User: Which surface does this nanobody cover on its target, an ATP-dependent DNA helicase from Methanosarcina, or possibly one domain of it?

Target: MGEKLGENELAIVKEISKDPKTTISELSQIVGISTTAIENNITKLKEKGILKRIGPDKGGYWELIQENGELNS

Starting binder: QVQLVESGGGSVQAGGSLRLSCAASGSTLIILPMGWFRQAPGKEREGVAALQVLEGSTYYADSVKGRFTVSLDNAKNTVYLQMNSLKPEDTALYYCAASLIYSDDPLDPANYDYWGQGTQVTVSA

The two are predicted to dock like this:
Amino acid sequence: MGEKLGENELAIVKEISKDPKTTISELSQIVGISTTAIENNITKLKEKGILKRIGPDKGGYWELIQENGELNS
Amino acid sequence: QVQLVESGGGSVQAGGSLRLSCAASGSTLIILPMGWFRQAPGKEREGVAALQVLEGSTYYADSVKGRFTVSLDNAKNTVYLQMNSLKPEDTALYYCAASLIYSDDPLDPANYDYWGQGTQVTVSA
Repeated sequence: MGEKLGENELAIVKEISKDPKTTISELSQIVGISTTAIENNITKLKEKGILKRIGPDKGGYWELIQENGELNS
Repeated sequence: QVQLVESGGGSVQAGGSLRLSCAASGSTLIILPMGWFRQAPGKEREGVAALQVLEGSTYYADSVKGRFTVSLDNAKNTVYLQMNSLKPEDTALYYCAASLIYSDDPLDPANYDYWGQGTQVTVSA
């Protein structure tokens, strides 16, 4: 990943790394922005190729990935 | 699943320089902090320098500030530790470490799950 994450995107990544089963509602409370804003940031993270949803909306989890296993700066 | 391989250790006289390398492989999962740690005989393992991979923030132990620099080469999946103005008290086995979990304290070895084999640095007076 060569692009910087926005402040809210980074906060979401940090929380997901600690709790991959976190929900949109929980992220909204932790990050302090609306659930709609959380969803928008998640969409951006998916478009950047660093976030993936595994399994269903309920009972699934988030996976943080780096394309081709490269380290980011 | 993350494999870390250190290199670049050796012997040098005080005032000299060494550059350690840590090549990371074996996973598509995002590494969040990476750090360099050291352990001298009879001492506990201590944090030396670390970085938060996604945001590029760097952290240093007080004893190495201004002398050591940690950096990342994304294209090679490699983290470096440039050690300048080396002192005999820098003599230790140096380890590279990484975690898939974010931490506010990346100089704390308890926050790391993946460790390299270590590379010896010896600084003679």

Expert: It covers one face of a helix, a short strand and the tail beyond. All structures and outcomes here are a model's predictions, not laboratory measurements. Numbering is sequential along each chain, without an antibody scheme.

In the binder's CDR1, Thr28 and Ile30 form backbone hydrogen bonds with target Gln66 and Leu64. CDR2 and CDR3 meet the target helix, which offers hydrophobic Leu10 and Val13, polar Ser17, and positively charged Lys14 and Lys18. Each variant is built on and compared with the reference, the best design so far.

User: What happens on changing the binder's threonine 28 to valine and tyrosine 102 to arginine?

Expert: Predicted affinity decreases sharply, and no reliable pose emerges. Tyr102 lies against target Lys14, so arginine may introduce charge repulsion, though the two changes cannot be separated.

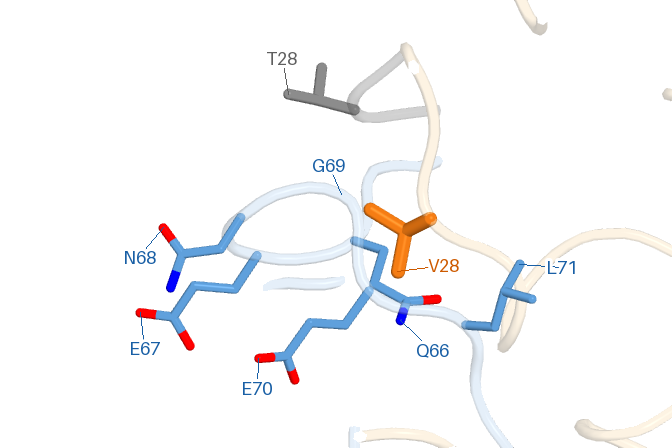
Threonine 28 to valine, overlaid on the reference pose near target Gln66 and Leu71, with the old side chain gray, the new orange and target residues blue. These views use one predicted model apiece and draw its polar contacts as dashes; the description keeps to bonds found in a majority of the models.

User: And isoleucine 30 to leucine, proline 33 to methionine and valine 53 to threonine?

Expert: The predicted effect is positive, and all three enter the reference. Leu30 keeps the backbone bond and packing with target Leu64 and Ile65, but drops Ile50 and Gln66. Position 53 trades target Asn72 for a graze of Met1, while position 33 has no lasting contact either way. These contacts do not explain the gain.

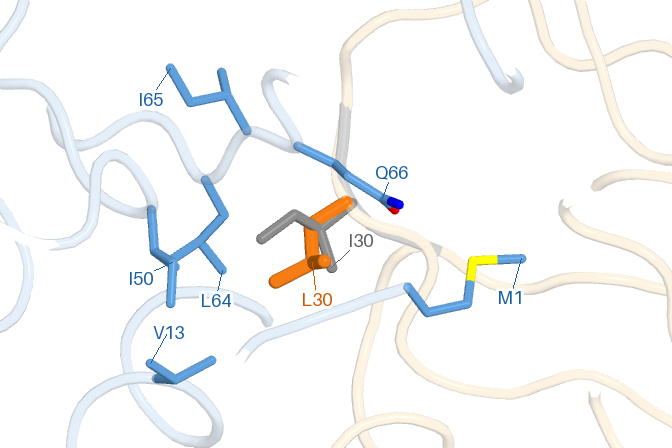
Isoleucine 30 to leucine, beside target Ile50, Leu64 and Ile65.

User: What about isoleucine 31 to tyrosine with glutamate 55 to aspartate?

Expert: A large predicted loss follows, without a dependable pose. Ile31 only brushes target Leu71, whereas Glu55 meets target Leu10 and forms a salt bridge with Lys14. Aspartate keeps the charge but may lack the reach; the bulky tyrosine could also be responsible.

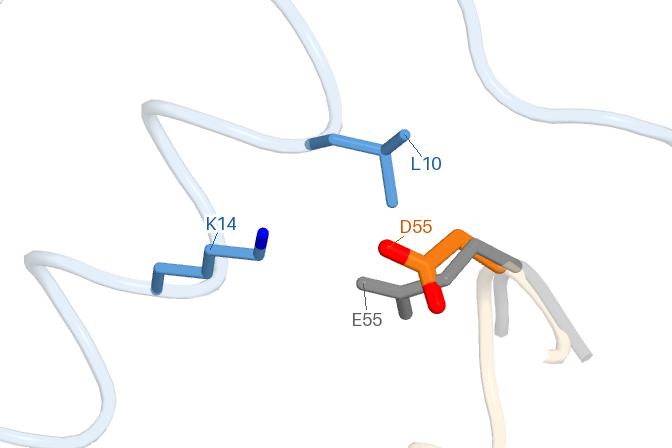
Glutamate 55 to aspartate, near target Leu10 and Lys14.

User: Methionine 34 to valine and tyrosine 102 to tryptophan?

Expert: Predicted affinity increases, making this the reference. Trp102 retains tyrosine's packing against target Lys14 and its backbone hydrogen bond to Ser17, and adds Leu10 and Val13. The larger ring plausibly covers this hydrophobic patch better, although position 34, without steady contact before or after, may contribute indirectly.

Elsewhere, binder Leu32 gains target Val13, and binder Ile101 gains target Ser17. The salt bridge to target Lys14 passes from binder Glu55 to Asp104, and Glu55 loses its packing against target Leu10.

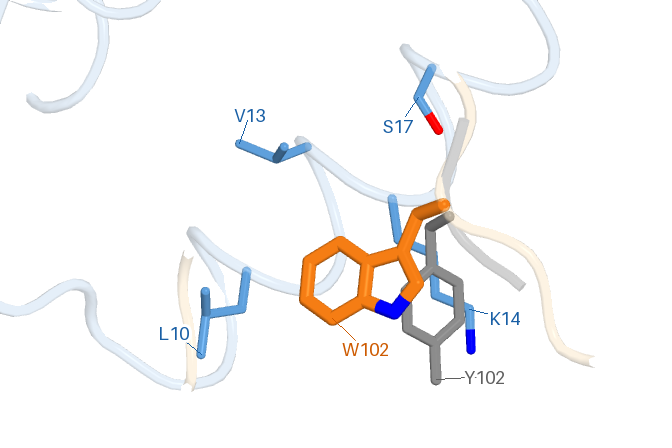
Tyrosine 102 to tryptophan, with target Leu10, Val13, Lys14 and Ser17.

User: How about leucine 54 to histidine, leucine 100 to serine and tryptophan 102 to valine?

Expert: The predicted effect is strongly negative, leaving the placement uncertain. Leu54 and Trp102 both cover target Leu10 and Val13, while Leu100 skims target Ser17. Polar histidine and small valine probably cover that patch poorly.

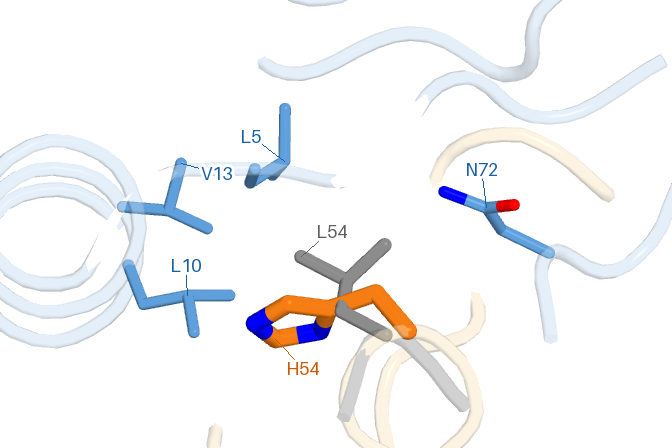
Leucine 54 to histidine, overlaid on the reference pose near target Leu5, Leu10 and Val13.

User: Serine 27 to threonine, threonine 28 to isoleucine and isoleucine 31 to methionine?

Expert: Predicted affinity decreases steeply, with no trustworthy pose. Ser27 and Ile31 hardly reach target Gln66, and Thr28 bonds to it through the backbone, so the contacts offer no clear cause.

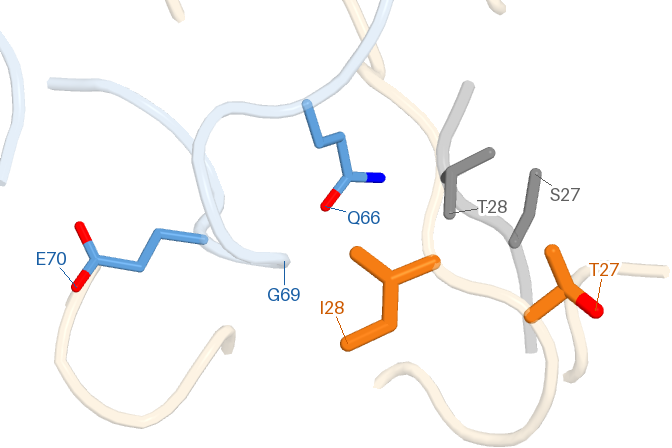
Threonine 28 to isoleucine and serine 27 to threonine, overlaid on the reference pose near target Gln66.

User: Threonine 28 to leucine with leucine 32 to valine?

Expert: This brings a large predicted loss and no settled pose. Shortening Leu32 may withdraw it from target Val13, while replacing Thr28 might disturb the backbone that pairs with target Gln66.

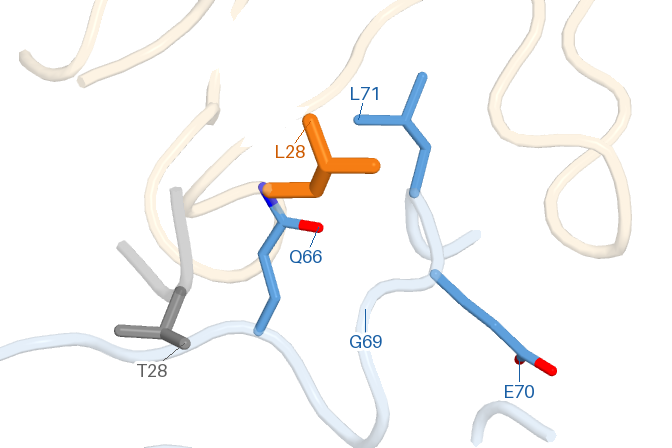
Threonine 28 to leucine, overlaid on the reference pose near target Gln66 and Leu71.

User: What do threonine 53 to histidine and tryptophan 102 to valine do?

Expert: They greatly decrease predicted affinity, and the binder cannot be placed reliably. Thr53 has no lasting contact, so suspicion falls on removing the ring that spans target Leu10, Val13 and Lys14, though histidine may also interfere.

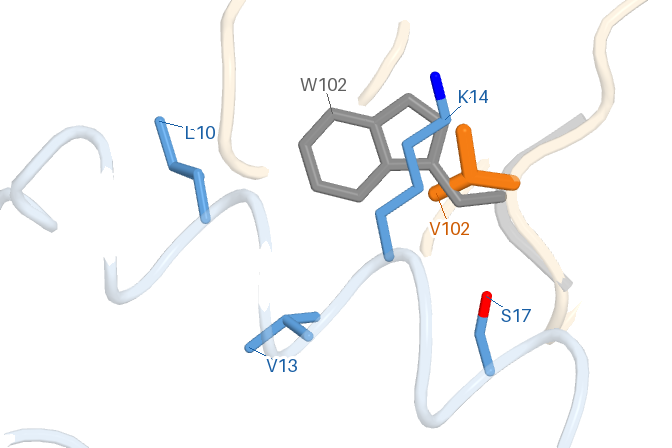
Tryptophan 102 to valine, with target Leu10, Val13 and Lys14.

User: Leucine 30 to tyrosine, leucine 100 to methionine and isoleucine 101 to leucine?

Expert: The predicted loss is large, and the pose is unresolved. In the reference, Leu30 lies along target Leu64 to Gln66, and Ile101 rests on target Ser17 and Lys18. The replacements remain largely hydrophobic, which suggests that shape matters too.

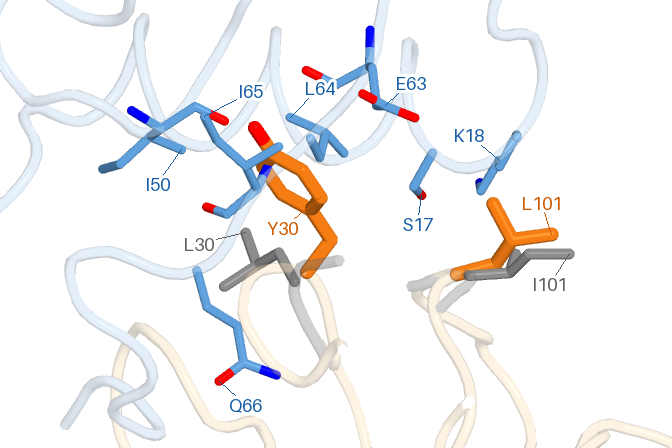
Leucine 30 to tyrosine and isoleucine 101 to leucine, overlaid on the reference pose near target Leu64 and Lys18.

User: And leucine 29 to glycine with leucine 30 to arginine?

Expert: Predicted affinity decreases. Arg30 preserves leucine's contacts and adds a hydrogen bond to the backbone of target Ile65. However, Gly29 gives up target Glu63, binder Thr28 loses its backbone bond, and binder Leu54 leaves target Leu10. Glycine's flexibility may loosen the loop, outweighing the added bond.

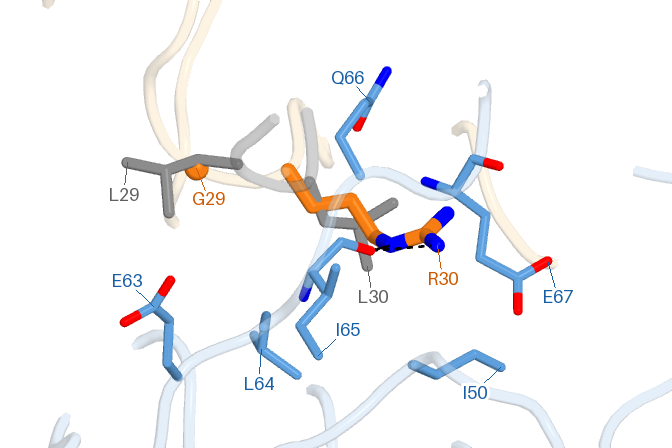
Leucine 30 to arginine and leucine 29 to glycine, along target Glu63 to Gln66.

User: Leucine 32 to valine, isoleucine 101 to threonine and aspartate 104 to serine?

Expert: Their predicted effect is strongly negative. All three positions let go of the target helix, losing packing with Val13, Ser17 and Lys18 and salt bridges to Lys14 and Lys18. The binder shifts, touching target Met1 and Gly2 and losing its backbone bond to Leu64. The helix contacts therefore seem to help position the whole nanobody.

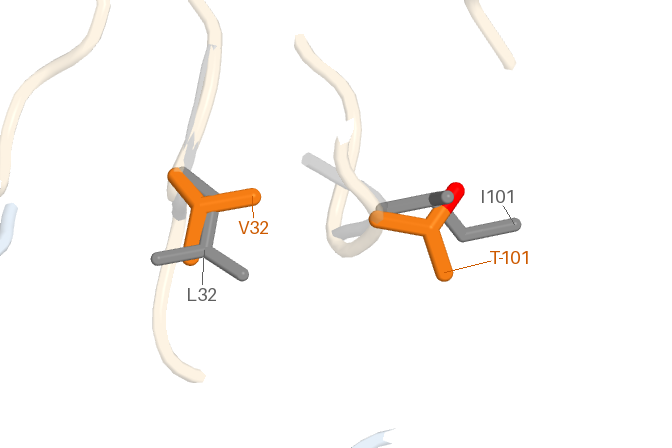
Isoleucine 101 to threonine and leucine 32 to valine, with the reference overlaid on the variant's pose.

User: What about leucine 30 to isoleucine, leucine 32 to valine and glutamate 55 to serine?

Expert: Predicted affinity decreases greatly, with no convincing pose. Isoleucine at 30 pairs with the target strand in the starting design, and Glu55 now only grazes target Leu10. That makes lost packing between Leu32 and target Val13 a plausible but unproven cause.

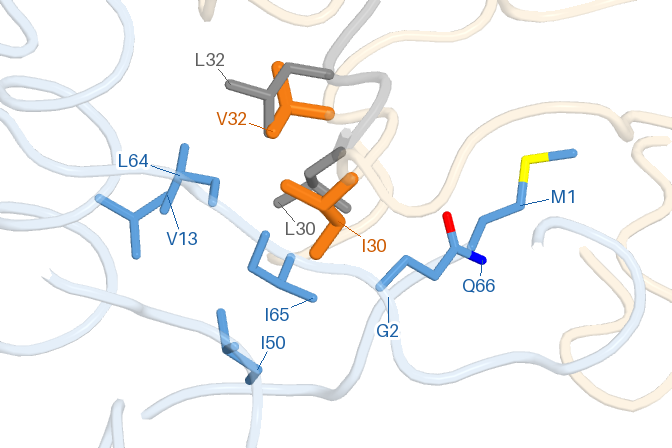
Leucine 30 to isoleucine and leucine 32 to valine, with target Val13 and Leu64.

User: Leucine 30 to isoleucine, isoleucine 101 to histidine and tryptophan 102 to tyrosine?

Expert: A heavy predicted loss results, and placement is uncertain. Two changes restore starting residues. Tyrosine probably covers less of target Leu10 and Val13 than tryptophan, and histidine may fit poorly against target Ser17 and Lys18.

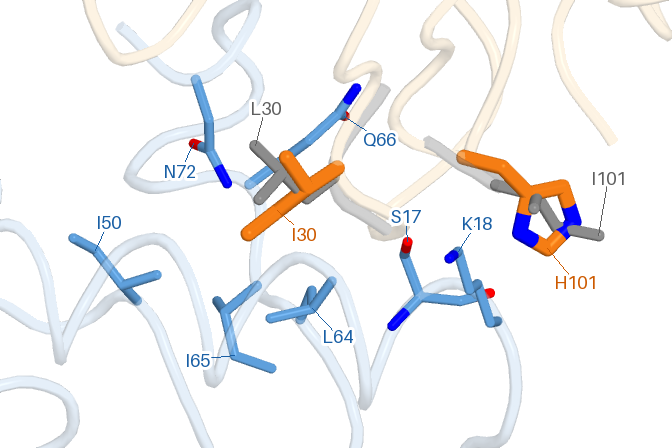
Leucine 30 to isoleucine and isoleucine 101 to histidine, with target Ser17, Lys18 and Leu64.

User: Leucine 29 to valine, leucine 30 to glutamine and leucine 100 to glutamine?

Expert: The predicted effect is very negative. Gln30 keeps the strand contacts and Gln100 still skims target Ser17, but Val29 loses target Glu63 and binder Ile101 loses target Ser17. Polar glutamine may also be costlier to bury than leucine, even with the same neighbours.

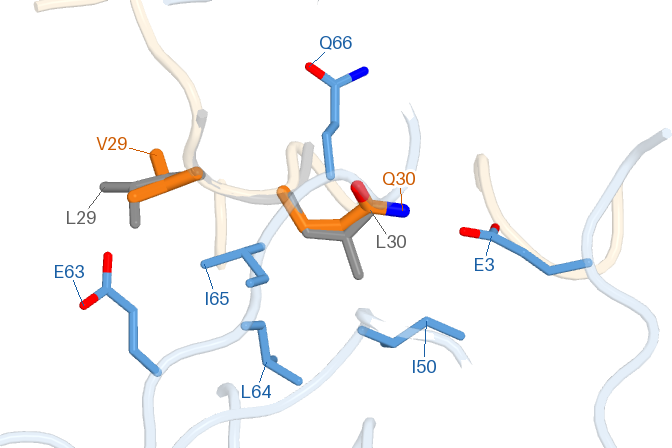
Leucine 30 to glutamine and leucine 29 to valine, along target Glu63 to Gln66.

User: How do isoleucine 31 to methionine and glutamate 55 to methionine fare?

Expert: They give a large predicted loss, without a credible pose. The original residues merely brush target Gln66 and Leu10, respectively, so direct contacts leave this unexplained.

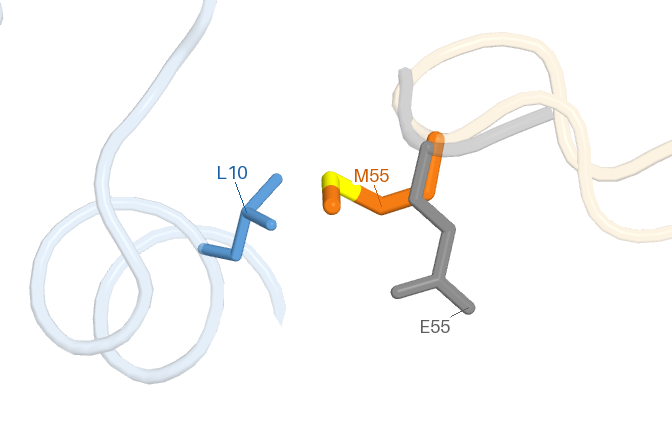
Glutamate 55 to methionine, overlaid on the reference pose near target Leu10.

User: Serine 27 to lysine and leucine 100 to isoleucine?

Expert: Predicted affinity decreases sharply. Lys27 loses a faint contact with target Gln66, and Ile100 still grazes target Ser17. Nearby, binder Ile101, Trp102 and Asp104 lose target Ser17, Val13 and Lys14, respectively. Branching close to the backbone at 100 may reshape CDR3.

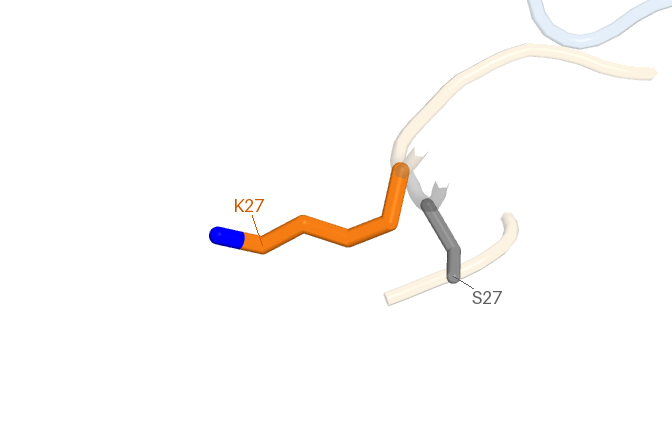
Serine 27 to lysine, with no target residue near enough to draw.

User: Serine 27 to tyrosine, leucine 30 to tyrosine and leucine 54 to threonine?

Expert: The predicted loss is severe, and no pose is dependable. The rings might crowd the stretch from target Leu64 to Gln66, while threonine offers less hydrophobic surface than Leu54 to target Leu5, Leu10 and Val13.

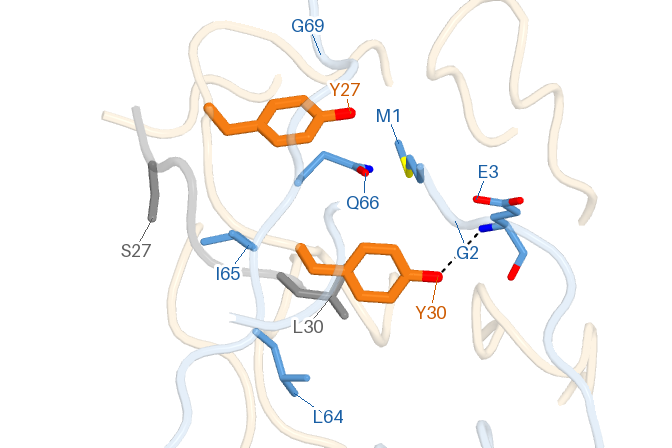
Leucine 30 to tyrosine and serine 27 to tyrosine, with target Leu64 to Gln66.

User: And leucine 30 to valine with threonine 53 to asparagine?

Expert: Together they have a strongly negative predicted effect. Val30 keeps the strand contacts. Unlike threonine, Asn53 engages the target's tail, packing against Leu71 and Asn72 and hydrogen bonding to the backbone of Asn72 and Ser73. Binder Glu55 also regains target Leu10 and Lys14. Yet binder Leu54 and Trp102 both leave target Leu10, and the former also leaves Val13, suggesting that the added contacts cannot replace this hydrophobic cover.

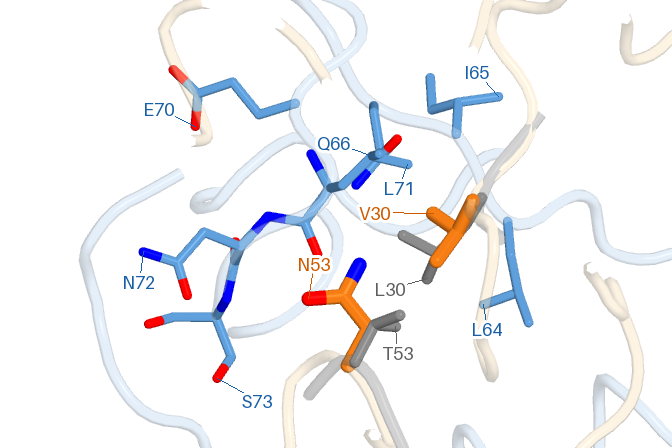
Leucine 30 to valine and threonine 53 to asparagine, with target Leu64, Leu71 and Asn72.

User: Threonine 28 to serine and leucine 100 to valine?

Expert: Predicted affinity decreases greatly. Ser28 keeps the backbone bond to target Gln66, and Val100 still brushes target Ser17. Binder Ala24 and Glu55 pick up target Leu71 and Leu10, but binder Ile101, Trp102 and Asp104 lose target Ser17, Val13 and Lys18, respectively. Again, Leu100 may be supporting the shape of CDR3.

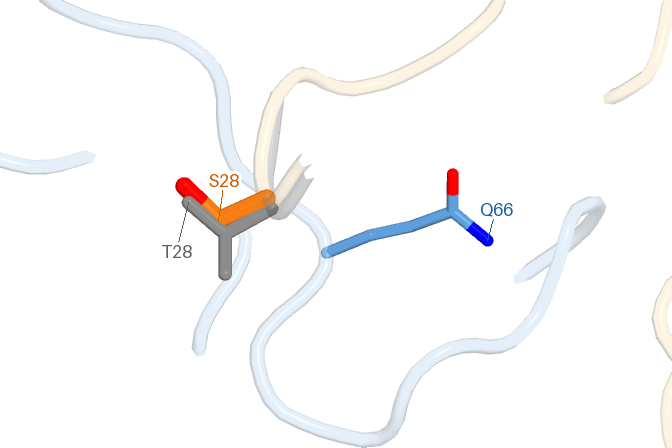
Threonine 28 to serine, beside target Gln66.

User: Which design is best overall?

Expert: It is the one carrying isoleucine 30 to leucine, proline 33 to methionine, methionine 34 to valine, valine 53 to threonine and tyrosine 102 to tryptophan. Its predicted gain over the start is large, with moderate confidence in the modelled interface.

Final binder: QVQLVESGGGSVQAGGSLRLSCAASGSTLLILMVGWFRQAPGKEREGVAALQTLEGSTYYADSVKGRFTVSLDNAKNTVYLQMNSLKPEDTALYYCAASLIWSDDPLDPANYDYWGQGTQVTVSA

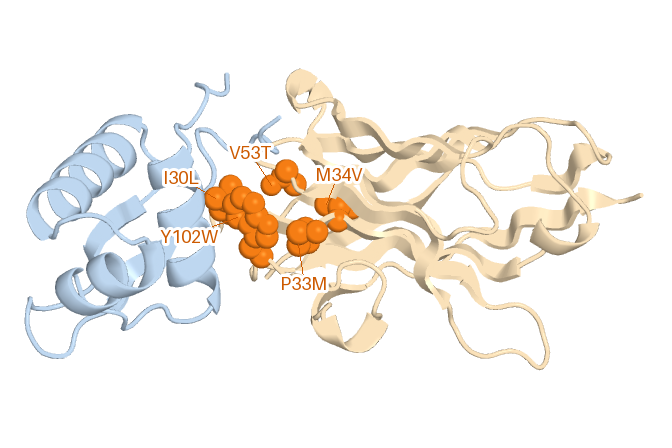
The final complex, with the target pale blue, the binder pale orange and side chains that differ from the start as orange spheres.

User: What does this target want from a binder?

Expert: The predictions favor holding the strand and helix together. Along the strand, binder Thr28 and Leu30 make backbone bonds to target Gln66 and Leu64, with leucines at 29 and 30 supplying the packing. The binder's framework Asn77 adds a hydrogen bond to the backbone of target Gly69.

On the helix, they favor hydrophobic cover of target Leu10 and Val13, provided by leucines at binder positions 32 and 54 and a large aromatic ring at 102. Aliphatic Ile101 rests against target Ser17 and Lys18, and acidic Asp104 pairs with target Lys14 and Lys18.

They disfavor smaller or polar residues at these packing sites, and trading helix coverage for bonds to the tail. Binder Ile31 and Leu100 also deserve caution despite their faint contacts, since every variant replacing either shows a large predicted loss. Because every variant combines changes, these preferences for individual positions remain inferences.